# Swapping side chains on a nanobody against an Aureoumbra lipocalin-family protein

The starting design is a nanobody (VHH) of 113 residues, modelled against a lipocalin/cytosolic fatty-acid binding domain-containing protein from Aureoumbra lagunensis. All structures and binding outcomes here are computed, not measured.

Target sequence, possibly one domain of the protein: MSDPSYIIGTWRSVAHDGEMDKFFTERGIPFPIRKILTLMADHGEVIFEIKNNELVETEVGTFKNTVKEGRPLDGTKVPFVAPDGVKGMTYYEFSDGMIKIIEVVTEDDQVIHEFKQEGDKVIRKISNSKSGTFFTITLARK

Starting nanobody: EVQLVESGGGVVQPGGSLRLSCVASRITVSDDIMAWYRQTPGNQRDWLATIIPDGTIFYADSVKGRFTVSRDNAKNTVYLQMNSLRPEDTALYYCRDFLDNYWGQGTLVTVSS

Folding the sequences together gives this model.
Amino acid sequence: MSDPSYIIGTWRSVAHDGEMDKFFTERGIPFPIRKILTLMADHGEVIFEIKNNELVETEVGTFKNTVKEGRPLDGTKVPFVAPDGVKGMTYYEFSDGMIKIIEVVTEDDQVIHEFKQEGDKVIRKISNSKSGTFFTITLARK
Amino acid sequence: EVQLVESGGGVVQPGGSLRLSCVASRITVSDDIMAWYRQTPGNQRDWLATIIPDGTIFYADSVKGRFTVSRDNAKNTVYLQMNSLRPEDTALYYCRDFLDNYWGQGTLVTVSS
């Protein structure tokens, strides 16, 4: 199935696994911020919507919500800035039966988000293409 | 559009002081994780300090005791007070809004006699 609609809605983080601190360290995130991001991932809430043929992600935070710029469903690449300040591109892809969001710094330096359906949950796997380091967040509908 | 505008850079002698400002628009600095970084040519941006919404401040070991972060919510501004400056503090200094992932254009600090 190529229909991305399974991601639409409000999701809460209910579990995580893998090498989250190692991943953040590899992406240049300093220690105090790594702890904050880990806490947000453990208790986070995310909203996915399709607006104007774009996949839009809203991160629900304790202090404020953060709306990410939409990623066109046709795979058009849009600008983004990596955590270390280096400019890159990001895009939506549907392959292997799942939604993928790709963040490209260089051809060999990418962060890949994969959203796999597992029953009534979605497993979001976030990996560093260069090192192979990854972690997962289990999402349940709110 | 979110903008972060750094100012206050300049030329100063070793041992001197400078105060940098980061004025934000279209975000509220007290609701965000605000950070200071610096960069020398050919190198990655180095993290210096972070202030989070509850007012807690973290510093990199390299600047602890010499640099102080403060925030003025009425002016929507974050400051970096730099004391006892050394030639190795010469760099382009950036303000960052971490949650929305915006960076300023930077302000240049030169420490030389």

Numbering runs sequentially along each chain, without an antibody numbering scheme.

The nanobody covers a hydrophobic patch formed by the target's Pro30, Pro32, Ile33, Ile36 and Leu37. It does so with its own Ile33 in CDR1, Thr50 and Phe58 in CDR2, Phe98 in CDR3 and Trp47 in the framework.

On one target loop, Lys64 forms salt bridges with the binder's Asp32 and Asp100 and lies against its Leu99, while target Phe63 meets binder Pro53. Elsewhere, binder Arg96 and Asn101 hydrogen-bond to the target backbone at Pro83 and Val81, respectively, and framework Trp103 rests on target Gly85.

Each round alters the working design, meaning the best one so far.

## Round 1: I33L

What happens when the binder's Ile33, in CDR1, becomes leucine?

Result: Predicted affinity is about the same. Leucine keeps the contacts with target Ile33 and Ile36 and also reaches Phe63. The two side chains match in size and are both hydrophobic, so they probably do similar work despite the extra contact. The swap is not kept.

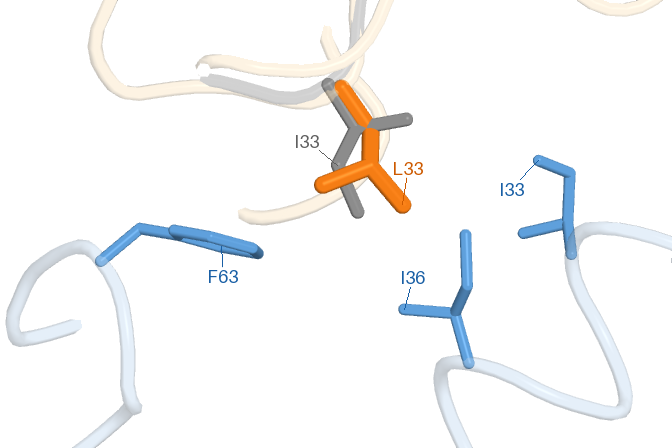
I33L beside target Ile33, Ile36 and Phe63, with the old side chain gray, the new one orange and target residues blue. Dashes in these pictures mark polar contacts in a single prediction; the text follows the consensus of the predictions, so the two can differ.

## Round 2: L99G

How does the design respond to glycine in place of CDR3's Leu99?

Result: The swap is expected to reduce affinity. Leucine lies against target Lys64, whereas the glycine variant cannot be placed reliably, so its contacts are unknown. Losing a side chain and loosening the loop could both contribute. Leu99 stays.

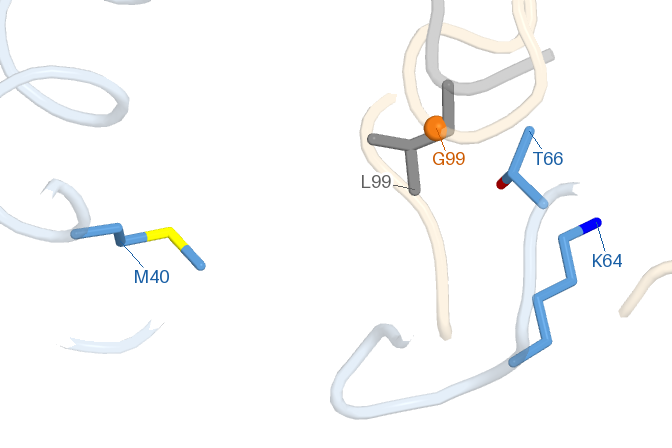
L99G with target Met40, Lys64 and Thr66.

## Round 3: T50L

What does leucine do in place of Thr50 in CDR2?

Result: Predicted affinity is higher. Threonine touches only target Ile33, while leucine spans Pro32 and Ile33. A longer side chain without a hydroxyl plausibly suits this nonpolar stretch of helix.

Other contacts shift too. Binder Phe98 trades target Leu37 for Pro30, binder Asn101 gains a hydrogen bond to the backbone of target Ala82, and binder Ile33 leaves target Ile36. T50L joins the working design.

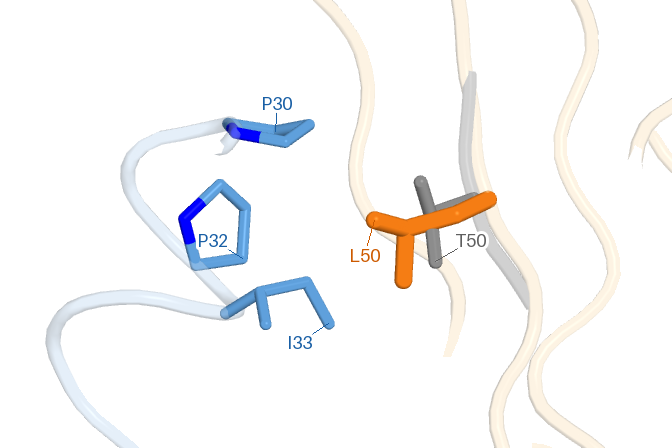
T50L with target Pro30, Pro32 and Ile33.

## Round 4: D100K

What if Asp100 in CDR3 becomes lysine, reversing its charge?

Result: Predicted affinity is far lower. Aspartate forms a salt bridge with target Lys64, and the lysine variant has no dependable binding geometry. The likely cause is that attraction gives way to repulsion between two positive charges. Asp100 is retained.

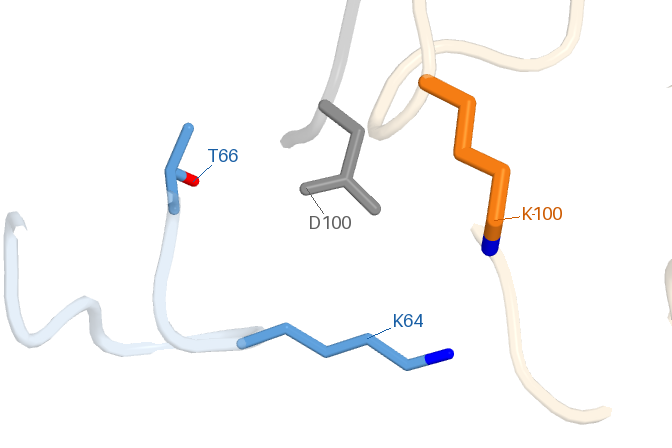
D100K with target Lys64 and Thr66.

## Round 5: R96N

How does asparagine compare with arginine at CDR3 position 96?

Result: This swap is expected to enhance affinity greatly. Arginine leans on target Pro83 and hydrogen-bonds to its backbone, yet asparagine makes no persistent target contact. Binder Phe98 also loses target Pro30.

These losses do not explain the gain. Perhaps accommodating a bulky, charged arginine costs more than its contacts repay. R96N is carried forward alongside T50L.

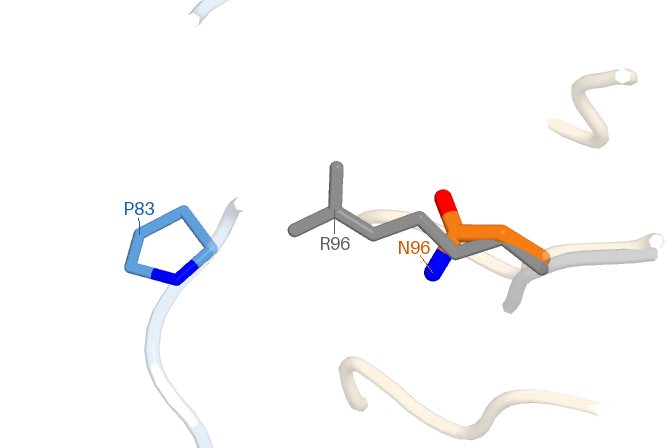
R96N with target Pro83.

## Round 6: I57K

Does it matter if Ile57 in CDR2 becomes lysine?

Result: Predicted affinity is essentially unchanged. Neither residue holds a lasting contact with the target, which probably explains why a new charge is tolerated here. The working design keeps isoleucine.

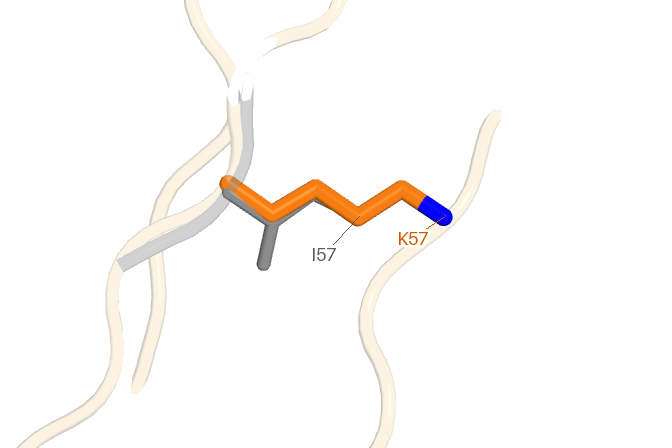
I57K, with no target residue near enough to draw.

## Round 7: L99G

With Leu50 and Asn96 now in the binder, what does swapping Leu99 for glycine do?

Result: Once again, predicted affinity is lower. Leucine's packing against target Lys64 is replaced by a faint touch on Thr66. Lysine has a long hydrocarbon stem beneath its charge, and leucine seems useful for covering it. The swap is dropped.

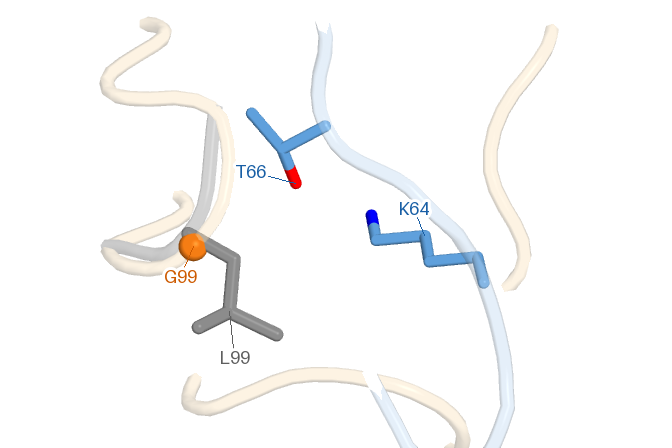
L99G with target Lys64 and Thr66.

## Round 8: D32V and F98M

What follows when CDR1's Asp32 becomes valine and CDR3's Phe98 becomes methionine?

Result: Together they are expected to reduce affinity sharply. In the working design, Asp32 both lies against target Lys64 and pairs with its charge, while Phe98 contacts target Ile29 and Ile33. The variant yields no trustworthy model of the complex.

Valine cannot form a salt bridge, and methionine replaces a flat ring with a flexible chain. Either could matter, but their effects cannot be separated here. Neither is kept.

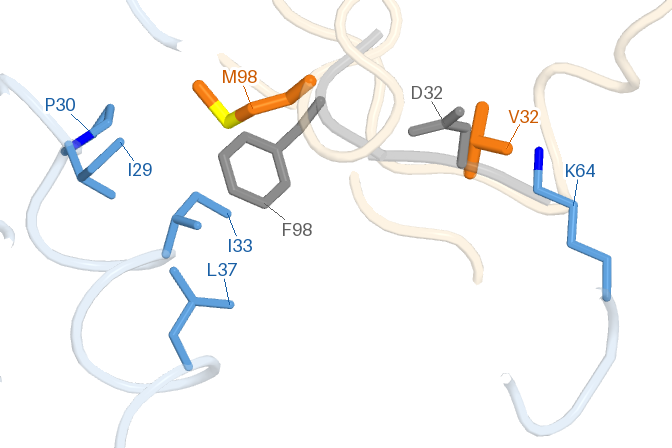
D32V and F98M with target Ile29, Pro30, Ile33, Leu37 and Lys64.

## Round 9: F58R

What comes of replacing Phe58 in CDR2 with arginine?

Result: Little changes in predicted affinity. Both residues sit against target Pro32, so arginine's long stem or flat tip may stand in for the aromatic ring. Phe58 remains.

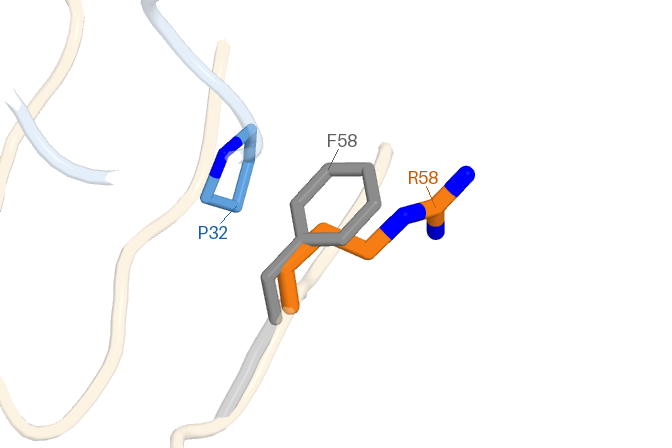
F58R with target Pro32.

## Round 10: F98Y

What if Phe98 in CDR3 gains a hydroxyl and becomes tyrosine?

Result: Affinity is predicted to stay about level. Tyrosine keeps the contact with target Ile33 but loses the one with Ile29. The ring appears to serve adequately in either form, and the hydroxyl finds no steady partner on the target. The swap is not adopted.

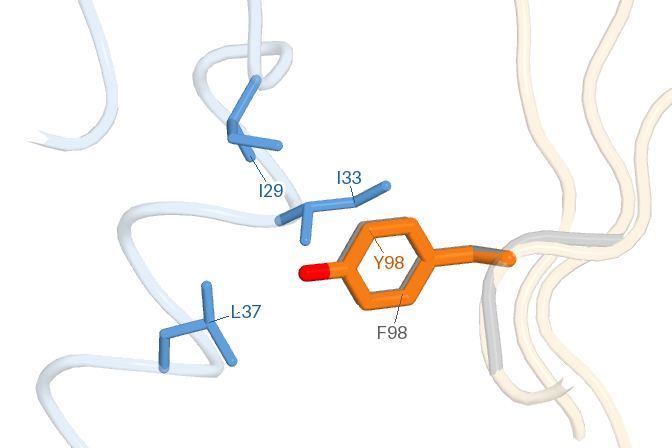
F98Y with target Ile29, Ile33 and Leu37.

## Round 11: I27F and I33L

How do two CDR1 swaps, Ile27 to phenylalanine and Ile33 to leucine, act together?

Result: The pair is expected to enhance affinity. Ile27 has no stable target contact, while Phe27 just grazes Lys64. Binder Leu33 meets target Ile33, as its predecessor does. Farther along the chain, binder Asp97 gains a salt bridge to target Lys64, and Phe98 regains target Leu37.

The benefit may therefore be indirect, through a change in how CDR3 sits. I33L alone was neutral in round 1, but in a different background, so neither swap can take sole credit. Both enter the working design.

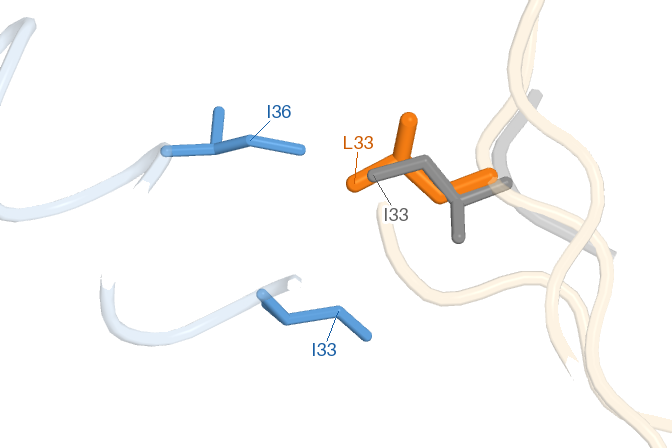
I33L with target Ile33 and Ile36.

## Round 12: D32P

What is the effect of proline in place of Asp32 in CDR1?

Result: Predicted affinity falls steeply. Aspartate's packing and salt bridge with target Lys64 vanish, and proline makes no lasting contact. Binder Leu99 also loses Lys64, binder Leu33 shifts from target Ile33 to Ile36, and binder Asn101 gains packing against target Val81.

The missing charge is a likely cause, though proline's constrained backbone may also distort the loop. Asp32 stays.

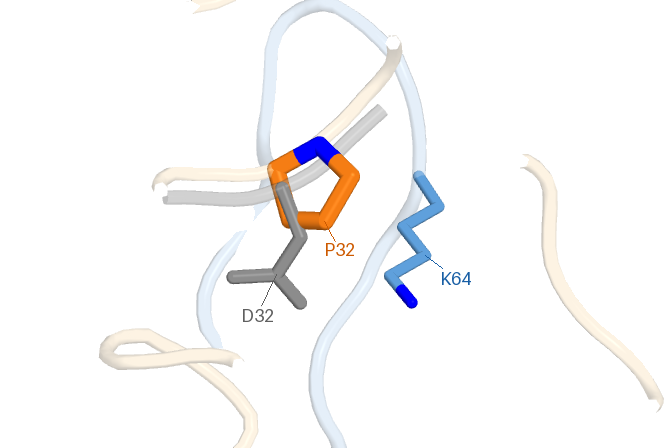
D32P with target Lys64.

## Round 13: F27S

What happens when Phe27 in CDR1 becomes a small, polar serine?

Result: No clear change in affinity is expected. The glancing contact with target Lys64 disappears, as does binder Asp97's salt bridge to it. This suggests that neither the ring nor that bridge is essential to the gain in round 11. The working design retains Phe27.

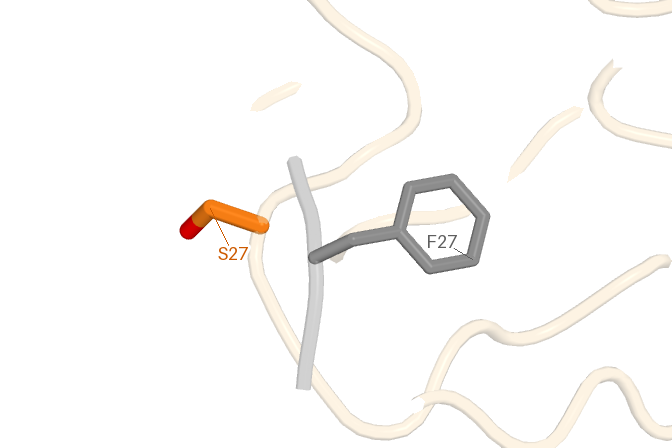
F27S, with the old binder laid onto the new pose and no target residue close enough to draw.

## Round 14: D100Y

How does tyrosine fare in place of Asp100 in CDR3?

Result: It is expected to reduce affinity greatly. Tyrosine lies against target Lys64 and Thr66, but the salt bridge from position 100 is gone, along with Asp97's. Since Asp97's bridge was lost without clear cost in round 13, the charge at position 100 looks like the more important loss. The swap is discarded.

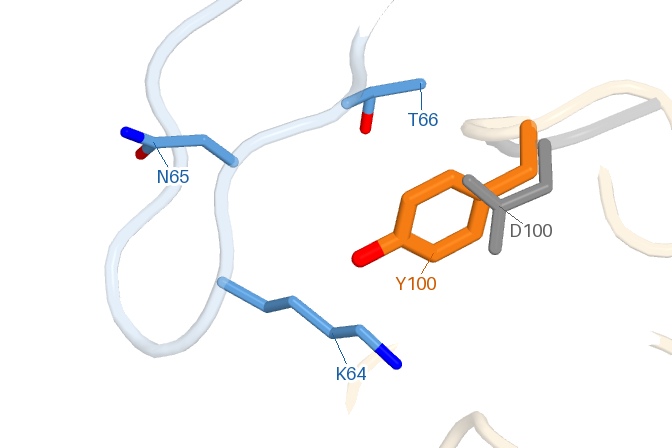
D100Y with target Lys64, Asn65 and Thr66.

## Round 15: F58L

What if Phe58 in CDR2 becomes leucine?

Result: Predicted affinity is lower. Leucine still meets target Pro32, but binder Leu33 loses target Ile33, and Asp97 loses its bridge to target Lys64. A shorter, branched side chain may support the interface less well than phenylalanine or arginine, which both offer reach and a flat face. Phe58 is kept.

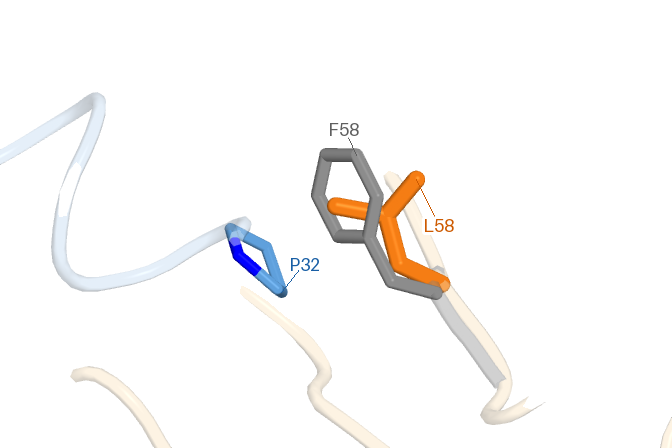
F58L with target Pro32.

## Round 16: L99H and D100N

What happens when CDR3's Leu99 becomes histidine and its neighbor Asp100 becomes asparagine?

Result: The double swap has far lower predicted affinity. Leucine's packing and aspartate's salt bridge with target Lys64 give way to marginal contacts: His99 brushes target Thr66, and Asn100 brushes Lys64 and Thr66. Binder Leu33 gains target Ile36.

Asparagine resembles aspartate without the charge, so the outcome fits a need for an acid here, although His99 may share the blame. Neither swap is kept.

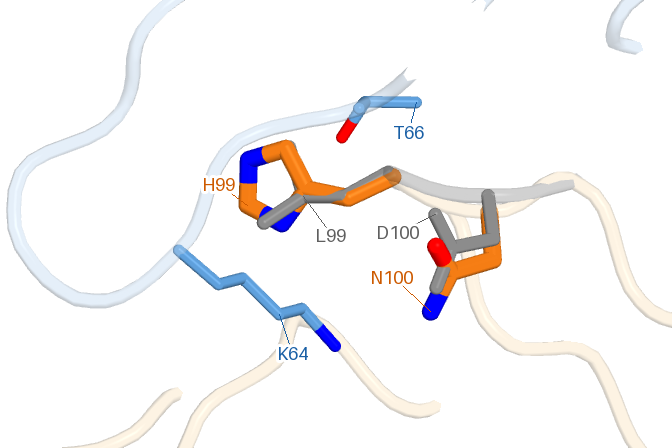
L99H and D100N with target Lys64 and Thr66.

## Round 17: F58Y

How does tyrosine compare with Phe58 in CDR2?

Result: The two have similar predicted affinity. Both rings rest against target Pro32, and the added hydroxyl seems to make little difference. The working design is unchanged.

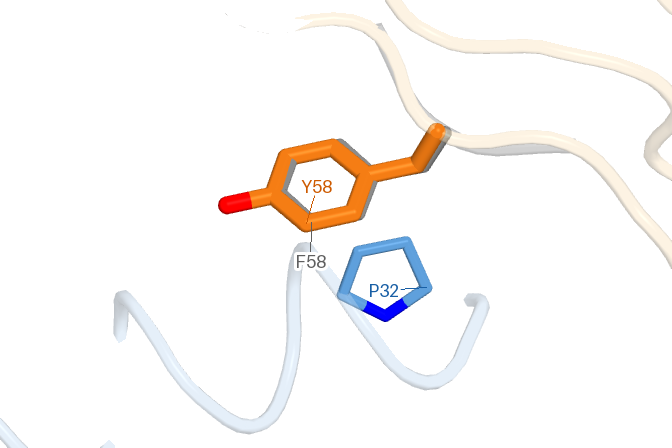
F58Y with target Pro32.

## The final design: I27F, I33L, T50L and R96N

The best design carries these four swaps. Its predicted affinity is far higher than the starting nanobody's, and its interface is modelled with confidence.

Final sequence: EVQLVESGGGVVQPGGSLRLSCVASRFTVSDDLMAWYRQTPGNQRDWLALIIPDGTIFYADSVKGRFTVSRDNAKNTVYLQMNSLRPEDTALYYCNDFLDNYWGQGTLVTVSS

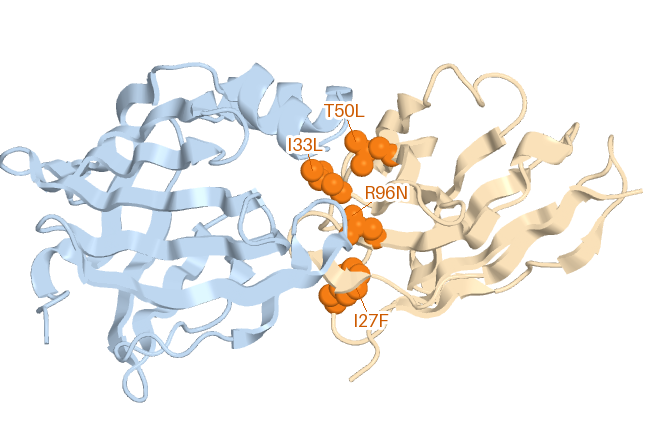
The whole final complex, with the target pale blue, the binder pale orange and side chains that differ from the start as orange spheres.

## What this target wants from a binder

The predictions favor surrounding target Lys64 with acids at binder positions 32 and 100 and a leucine at 99. Every variant that removes either aspartate, alone or with another swap, has far lower predicted affinity. The additional bridge from Asp97 appears dispensable.

Over the target's hydrophobic patch, they favor leucine over threonine at binder position 50. Position 58 accepts phenylalanine, tyrosine or arginine against target Pro32, and position 98 accepts phenylalanine or tyrosine against target Ile33. Binder Phe27 and Leu33 help when introduced together, though serine serves about as well at 27.

Binder Asp31 and Pro53 on target Phe63, the framework's Trp47 and Trp103, and Asn101's hydrogen bonds to the target backbone complete the modelled interface, but no swap tests them.

At binder position 96, the predictions strongly favor a small, neutral asparagine over arginine, even though arginine touches more of the target. They also argue against glycine at 99, leucine at 58, proline at 32, and trading the negative charge at 100 for bulk or a positive charge.